Side chains at a nanobody interface with a Pseudanabaena nucleic acid-binding protein

The target, a nucleic acid-binding protein from Pseudanabaena, or possibly one domain of it: MSLWILDTNHIRYLQNSHPNILKRLVVANPKDVAITDITAEEQIRGWLKFMDVKSERCVWAYKGFRDTLAYLGTINILNFDENAYQIYLDLKKQLTNRVGTKDLQIAAIALSVGGIVVTSNYKDFGQVPNLPIEDWTL

The starting binder, a 114-residue nanobody: QVQLVETGGGLVQPGGSLRLSCTASGFSLDRFPNTWYRQAPGKQRELVAVIMSGGGGTNYTDSVRGRFTISRDNTKNMVYLQMNSLKPEDTAVYYCNVGFSLSWGQGTQVTVSS

In silico complex, binder last:
Amino acid sequence: MSLWILDTNHIRYLQNSHPNILKRLVVANPKDVAITDITAEEQIRGWLKFMDVKSERCVWAYKGFRDTLAYLGTINILNFDENAYQIYLDLKKQLTNRVGTKDLQIAAIALSVGGIVVTSNYKDFGQVPNLPIEDWTL
Amino acid sequence: QVQLVETGGGLVQPGGSLRLSCTASGFSLDRFPNTWYRQAPGKQRELVAVIMSGGGGTNYTDSVRGRFTISRDNTKNMVYLQMNSLKPEDTAVYYCNVGFSLSWGQGTQVTVSS
Repeated sequence: MSLWILDTNHIRYLQNSHPNILKRLVVANPKDVAITDITAEEQIRGWLKFMDVKSERCVWAYKGFRDTLAYLGTINILNFDENAYQIYLDLKKQLTNRVGTKDLQIAAIALSVGGIVVTSNYKDFGQVPNLPIEDWTL
Repeated sequence: QVQLVETGGGLVQPGGSLRLSCTASGFSLDRFPNTWYRQAPGKQRELVAVIMSGGGGTNYTDSVRGRFTISRDNTKNMVYLQMNSLKPEDTAVYYCNVGFSLSWGQGTQVTVSS
């Protein structure tokens, strides 16, 4: 049983109708797809910068924020828990500054649960030993 | 809370047509791809059709291609499945979903029999 863990860019691609994502959705069962706390945080943070009462887009921003909160409550979000944290520390030691903190956290979560990272960022994720990677944009 | 509600199922003779509807309370359906699944007795739930957000396209499982059409009305927050040329093997409970949501509605029964 495969668990696919979408990185933040792949969530954005899904929202923006990337042509190859449709093909993968045909075969994916929702229970086999997840994101991480890292990606959930980034989704929420992306709305916070537009939530400014002085902006003409204020109402749109609060609606997007509320829609995002509601959707996040319906999907599988993997925690950056103690097991993932220990793996992260080991990876940080091995890779030093070669992979950014958020990408290492995602990789650590994926390794902790035996999941596959779905990303187009092979430059960073490919440096993580024994990490299965797929790119759904291809 | 996100709640999905499917309607429009019923009993129909082979060759007939039905239109299923799906709506959600609590968020906008067009933010993520919308899907229809079906589950026949004793079988696993299977994908039937998908429509991407923002008008990006549609796809179908082979057994319904050319007979079923998925569509979305963003002003009503509704997703539809137009089912034509229905066959007994289309008999199932039909469910809609959004993105990778684990929140399922009750579904709507479609029965095709002579």

The site is largely helical. Target L14, L22, L25 and V26 form a hydrophobic patch, with P30 and V33 nearby. A second stretch of the target offers charged K63 and D67, followed by A70, Y71 and T74.

All structures and binding outcomes here are computed, not measured. Numbering runs sequentially along each chain, without an antibody scheme, and residues belong to the binder unless marked as the target's. Each step edits the running best and is compared with it.

Step 1 is F32→L + P33→N + G54→T. In CDR1, F32 rests against target Q15 and Y71, and P33 against target L14 and L25. G54 in CDR2 has no lasting contact. Per the model, this set probably impairs recognition severely, so the starting design stays. The variant cannot be placed reliably, leaving no contacts to interpret, though polar asparagine plausibly suits the target's leucines poorly.

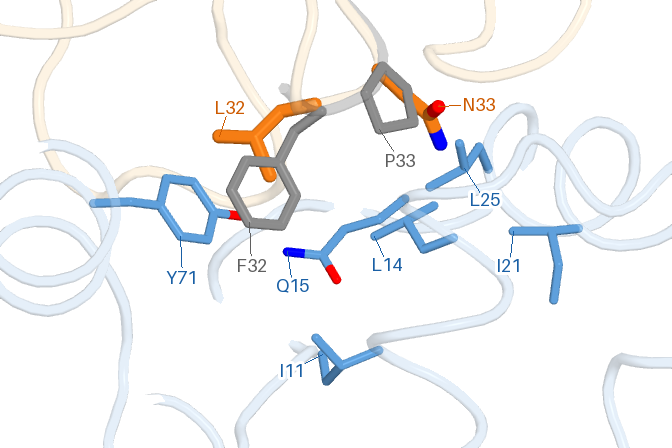
P33→N + F32→L laid onto the earlier pose near target L14, Q15, L25 and Y71, with old side chains gray, new ones orange and target residues blue. Each close-up shows one of several predicted models, with close polar atoms joined by dashes; the text follows the consensus of the predictions, so the two can differ.

Step 2 is F32→G alone, at the ring that meets target Q15 and Y71. The thing to know about this edit is that it weakens the predicted interaction, and it is dropped. Glycine only grazes target Q15, and binder F100 loses target L6. The ring likely supplies packing that glycine cannot.

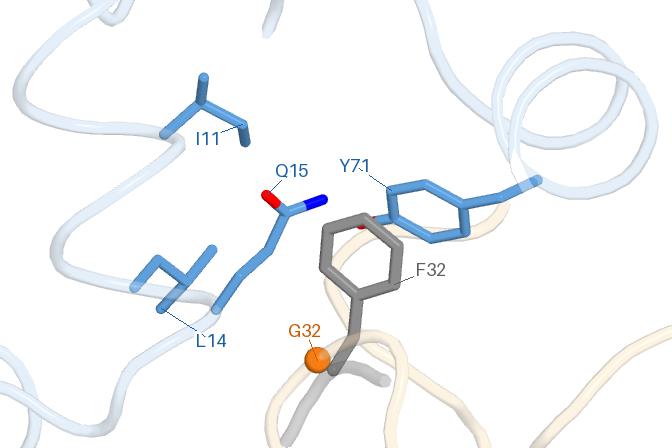
F32→G beside target I11, L14, Q15 and Y71.

Step 3 is G54→K + G57→K in CDR2, where G54 has no regular partner and G57 brushes target L22. The mutant is classified as affinity-enhancing in the prediction and becomes the running best. K54 lies against target N16 and hydrogen-bonds to it, while its backbone bonds to target S17. K57 finds no stable contact. The new polar contacts may explain the gain, but neither edit is tested alone here.

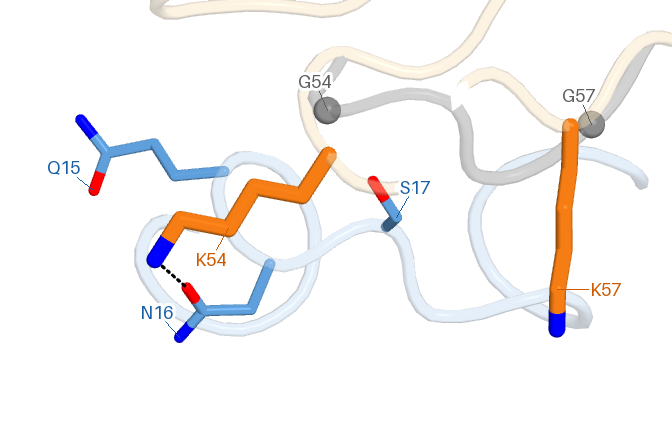
G54→K + G57→K with target Q15, N16 and S17.

Step 4 is S53→D + K54→R + N59→I. S53 hydrogen-bonds to the backbone of target Q15, K54 engages target N16 and S17, and N59 touches target L22. Per the model, recognition probably suffers greatly, and the set is discarded. The new residues only skim the target, and binder F100 loses its backbone bond to target Y71. A general loosening of CDR2 is a likely cause.

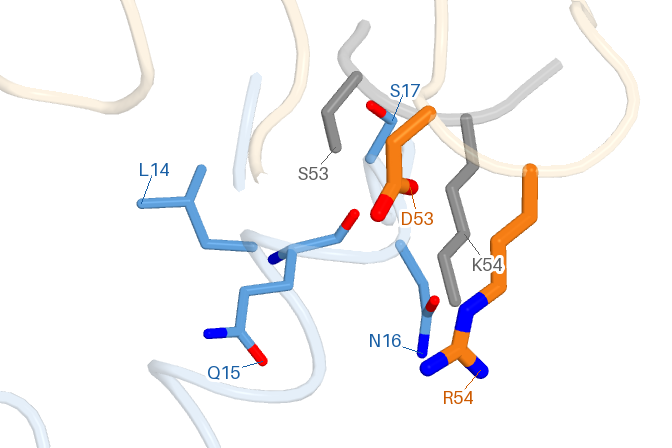
S53→D + K54→R near target L14, Q15, N16 and S17.

Step 5 is G99→L in CDR3, where glycine just reaches target Y71. The thing to know is that this edit strengthens the predicted interaction, so it is carried forward. L99 nestles against target L14 and L25, and its backbone hydrogen-bonds to target Y71. Other contacts shift, with binder M52 gaining target L14 and binder F100 losing target P30. Leucine probably helps by covering hydrophobic surface that glycine cannot reach.

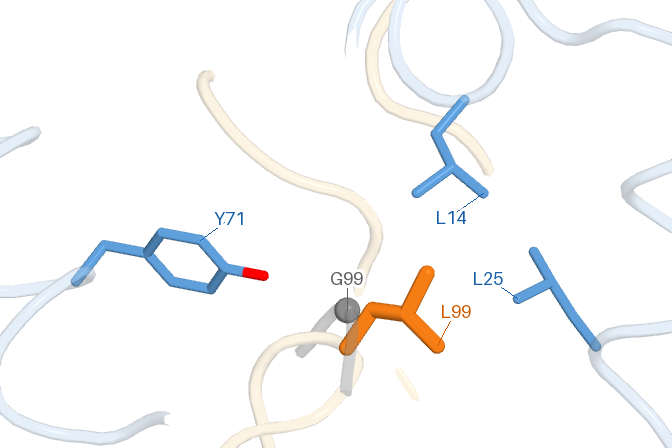
G99→L among target L14, L25 and Y71.

Step 6 is F32→V + S53→T + L102→F. F32 now touches target D67, T68 and Y71, and S53 bonds to target Q15. L102, in CDR3, leans on target P30 and K31 and pairs its backbone with that of target T74. The computed classification is affinity-reducing, and the running best stands. T53 keeps its bond and F102 adds target I75 and N76, but V32 retains only target Y71, and binder S101 loses its hydrogen bond to target T74. Losing the ring at 32 may contribute, as in step 2.

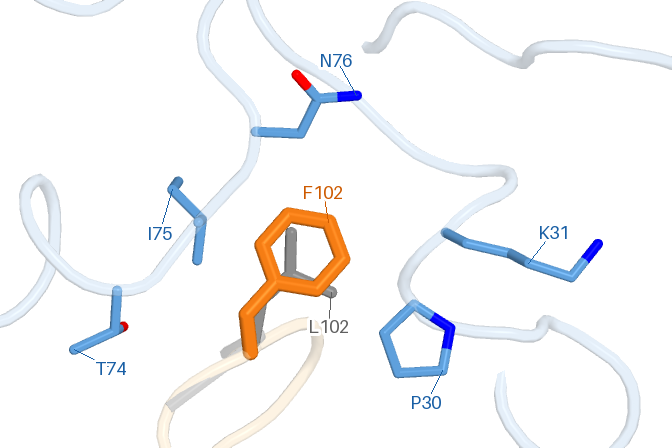
L102→F with target P30, K31, T74, I75 and N76.

Step 7 is F32→W + L102→P, replacing the same ring near target Y71 and the same leucine near target P30 and K31. Per the model, the pair probably impairs recognition heavily and is not kept. W32 meets target I11, Q15 and Y71 but leaves target D67 and T68. P102 touches only target I75. Proline has no amide hydrogen, which may explain the lost backbone bond to target T74, though the bulkier tryptophan could also cost something.

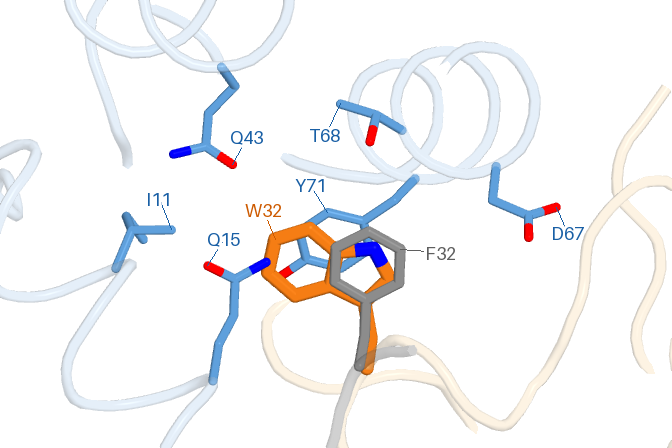
F32→W near target I11, Q15, D67, T68 and Y71.

Step 8 is P33→I + S53→P + F100→L. P33 now only grazes target L14, S53 bonds to target Q15, and F100 in CDR3 spans target L6, L14, L25 and V33. What matters about this set is that it strengthens the modelled interaction, giving a new running best. I33 contacts target L14 and L22, P53 has no persistent partner, and L100 keeps only target V33. Binder L99 also reaches target V26, whose backbone now hydrogen-bonds to framework Y37. Better distributed packing on the hydrophobic patch may outweigh the losses, but no single edit can take the credit.

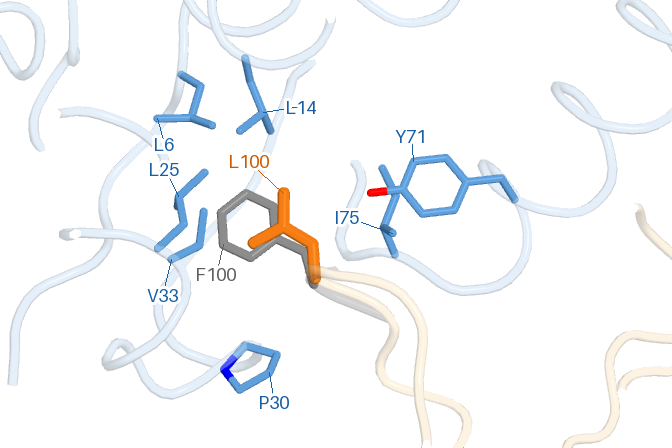
F100→L among target L6, L14, L25, P30 and V33.

Step 9 is S28→R + F32→L + L102→V. S28 in CDR1 hydrogen-bonds to target K63 and D67, F32 touches target D67 and Y71, and L102 meets target P30, K31 and N76. This mutant is predicted to be affinity-reducing and is set aside. R28 gives up the hydrogen bonds and brings positive charge close to target K63. L32 loses target D67, and V102 loses target K31 and N76. Repulsion and thinner packing are both plausible causes.

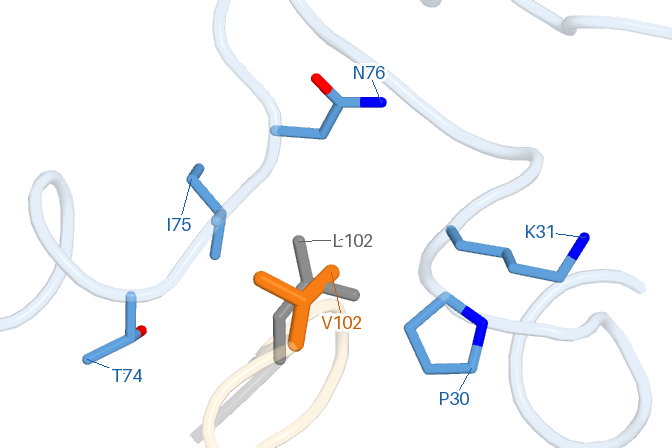
L102→V beside target P30, K31, T74 and N76.

Step 10 is G26→K + F27→K in CDR1. G26 brushes target A70, and F27 covers target D67 and A70. Per the model, the lysines probably impair recognition, and they are dropped. Both make only glancing contact with target K63 and D67, forming no salt bridge, and binder Y37 and L99 lose target V26. Flexible charged chains seem a poor substitute for the ring's packing.

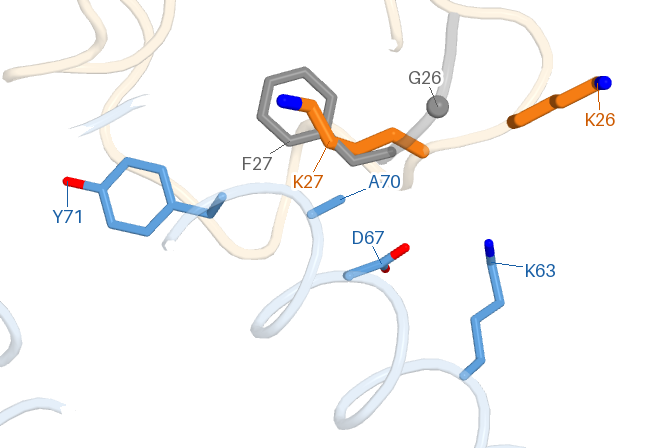
G26→K + F27→K near target K63, D67, A70 and Y71.

Step 11 is K54→G, reverting a lysine that by now scarcely reaches target N16. The thing to know about this edit is that it leaves the predicted interaction about the same, and the running best keeps K54. Glycine makes no lasting contact. The lysine appears dispensable in this background, whatever it contributes in step 3.

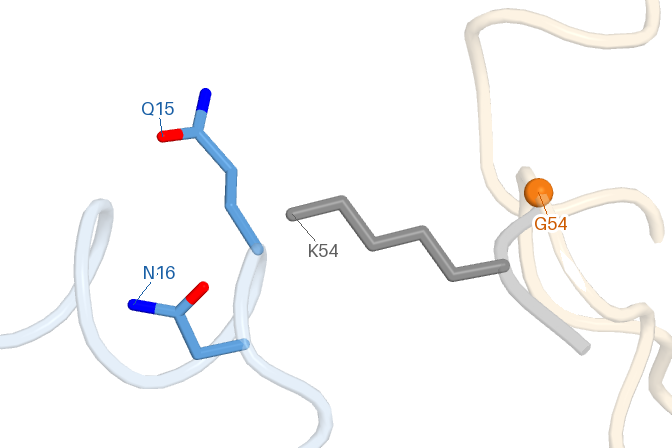
K54→G beside target Q15 and N16.

Step 12 is S28→D + L99→N. S28 bonds to target K63 and D67, and L99 covers target L14, L25 and V26. The prediction classes the mutant as strongly affinity-reducing, so it is discarded. D28 forms a salt bridge with target K63 but sits near the like charge of target D67. N99 hydrogen-bonds to target Y71 yet abandons the hydrophobic patch. The new polar contacts apparently fail to offset the lost packing and possible repulsion.

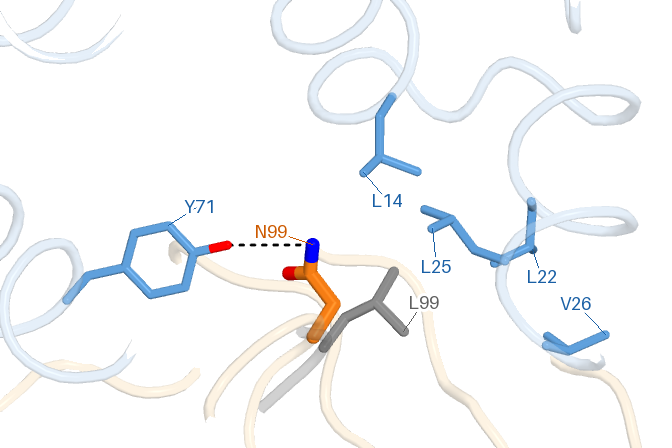
L99→N among target L14, L22, L25, V26 and Y71.

Step 13 is G26→N + F27→Y + V98→T. G26 skims target A70, F27 lies on target D67 and A70, and V98 in CDR3 touches target Y71. Per the model, the set probably leaves recognition intact, and the running best is unchanged. Y27 and T98 preserve the old contacts, while N26 stays peripheral. Keeping a ring at 27 and a small branched shape at 98 is likely sufficient.

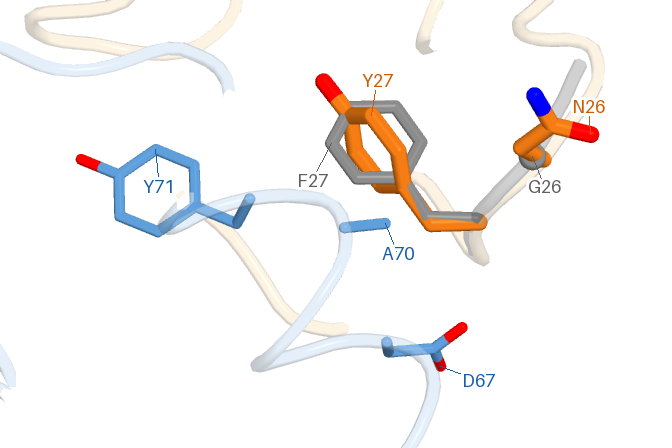
G26→N + F27→Y with target D67, A70 and Y71.

Step 14 is F32→Q + L102→Y + S103→L. F32 meets target D67 and Y71, L102 meets target P30, K31 and N76, and S103 touches target T74. The point about these edits is that they weaken the computed interaction, and none is kept. Q32 holds only target Y71, and L103 stays on target T74. Y102 hydrogen-bonds to the backbone of target G73 and shifts toward target T74 and I75, leaving target P30 and K31. That shift or the missing ring at 32 may be responsible.

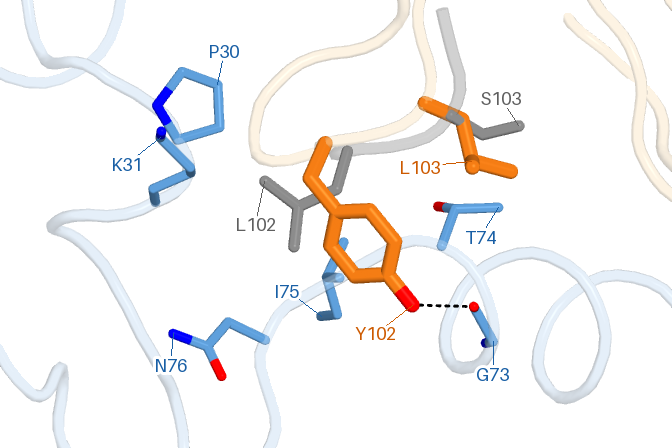
L102→Y + S103→L near target P30, K31, G73, T74, I75 and N76.

Step 15 is G26→Y + F32→I, at the glycine grazing target A70 and the ring touching target D67 and Y71. The modelled classification is affinity-reducing, so the running best holds. Y26 hardly engages the target, while I32 keeps target Y71 but loses target D67. Binder R31 also stops packing against that aspartate. A branched aliphatic chain probably cannot match the reach of the flat ring.

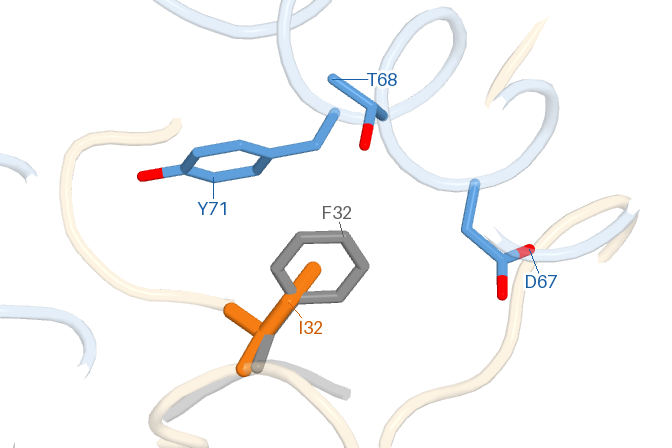
F32→I beside target D67, T68 and Y71.

Step 16 is F27→Y + L100→F + L102→V. F27 touches target D67 and A70, L100 touches target V33, and L102 touches target P30, K31 and N76. Per the model, recognition probably falls sharply, and the set is dropped. Y27 adds target Y71, and F100 adds target L6, L14, L25 and I75. However, V102 loses target K31 and N76, binder I33 loses target L22, and binder Y37 loses its bond to target V26. Since Y27 is tolerated in step 13, suspicion falls on the CDR3 edits, though the contacts do not explain so large a drop.

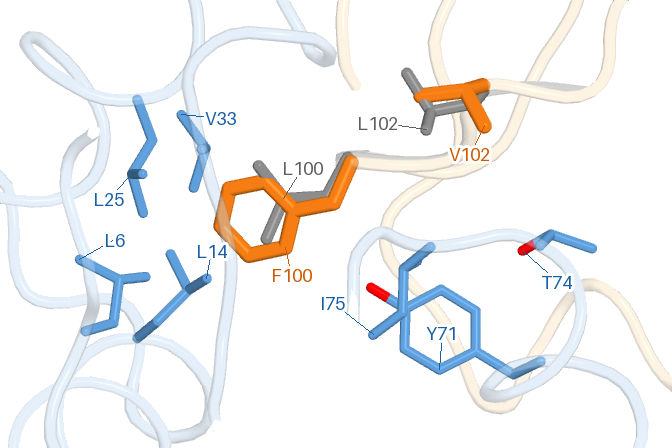
L100→F + L102→V among target L6, L14, L25, V33, T74 and I75.

The overall best is the design from step 8, predicted to bind far better than the start. It carries P33→I + S53→P + G54→K + G57→K + G99→L + F100→L.

Its sequence: QVQLVETGGGLVQPGGSLRLSCTASGFSLDRFINTWYRQAPGKQRELVAVIMPKGGKTNYTDSVRGRFTISRDNTKNMVYLQMNSLKPEDTAVYYCNVLLSLSWGQGTQVTVSS

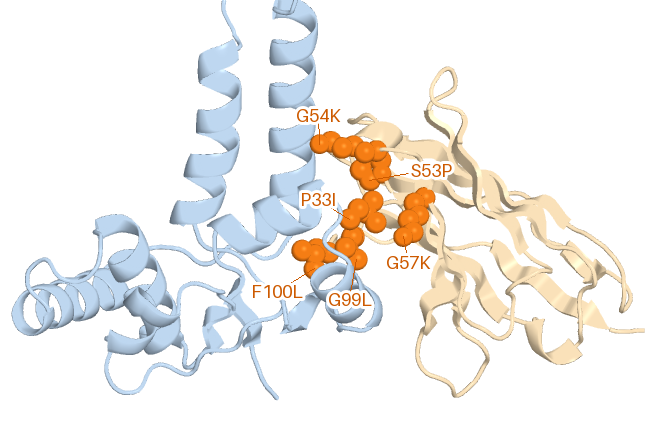
The whole final complex, with the target pale blue, the binder pale orange and side chains that differ from the start as orange spheres.

The predictions favor aliphatic side chains over the target's hydrophobic patch. The clearest case is binder L99, whose benefit appears in isolation. I33 and L100 are favored as part of a set with P53. Further along CDR3, the favored design has leucine at 102, with its backbone and the side chain of S101 hydrogen-bonded to target T74. Every replacement of L102 fares worse, although always alongside other edits.

Along the target's stretch from K63 to Y71, the predictions favor phenylalanine at binder position 32, an aromatic ring at 27 and a small, neutral hydrogen-bonding residue at 28, with R31 retaining its salt bridge to target D67. Position 54 appears permissive in the final background, accepting lysine or glycine. The designs that fare worse suggest avoiding either charge at 28, polar residues at 33 and 99, proline at 102, and smaller or larger substitutes for F32. Extra contacts from a bigger side chain do not by themselves mean better predicted binding.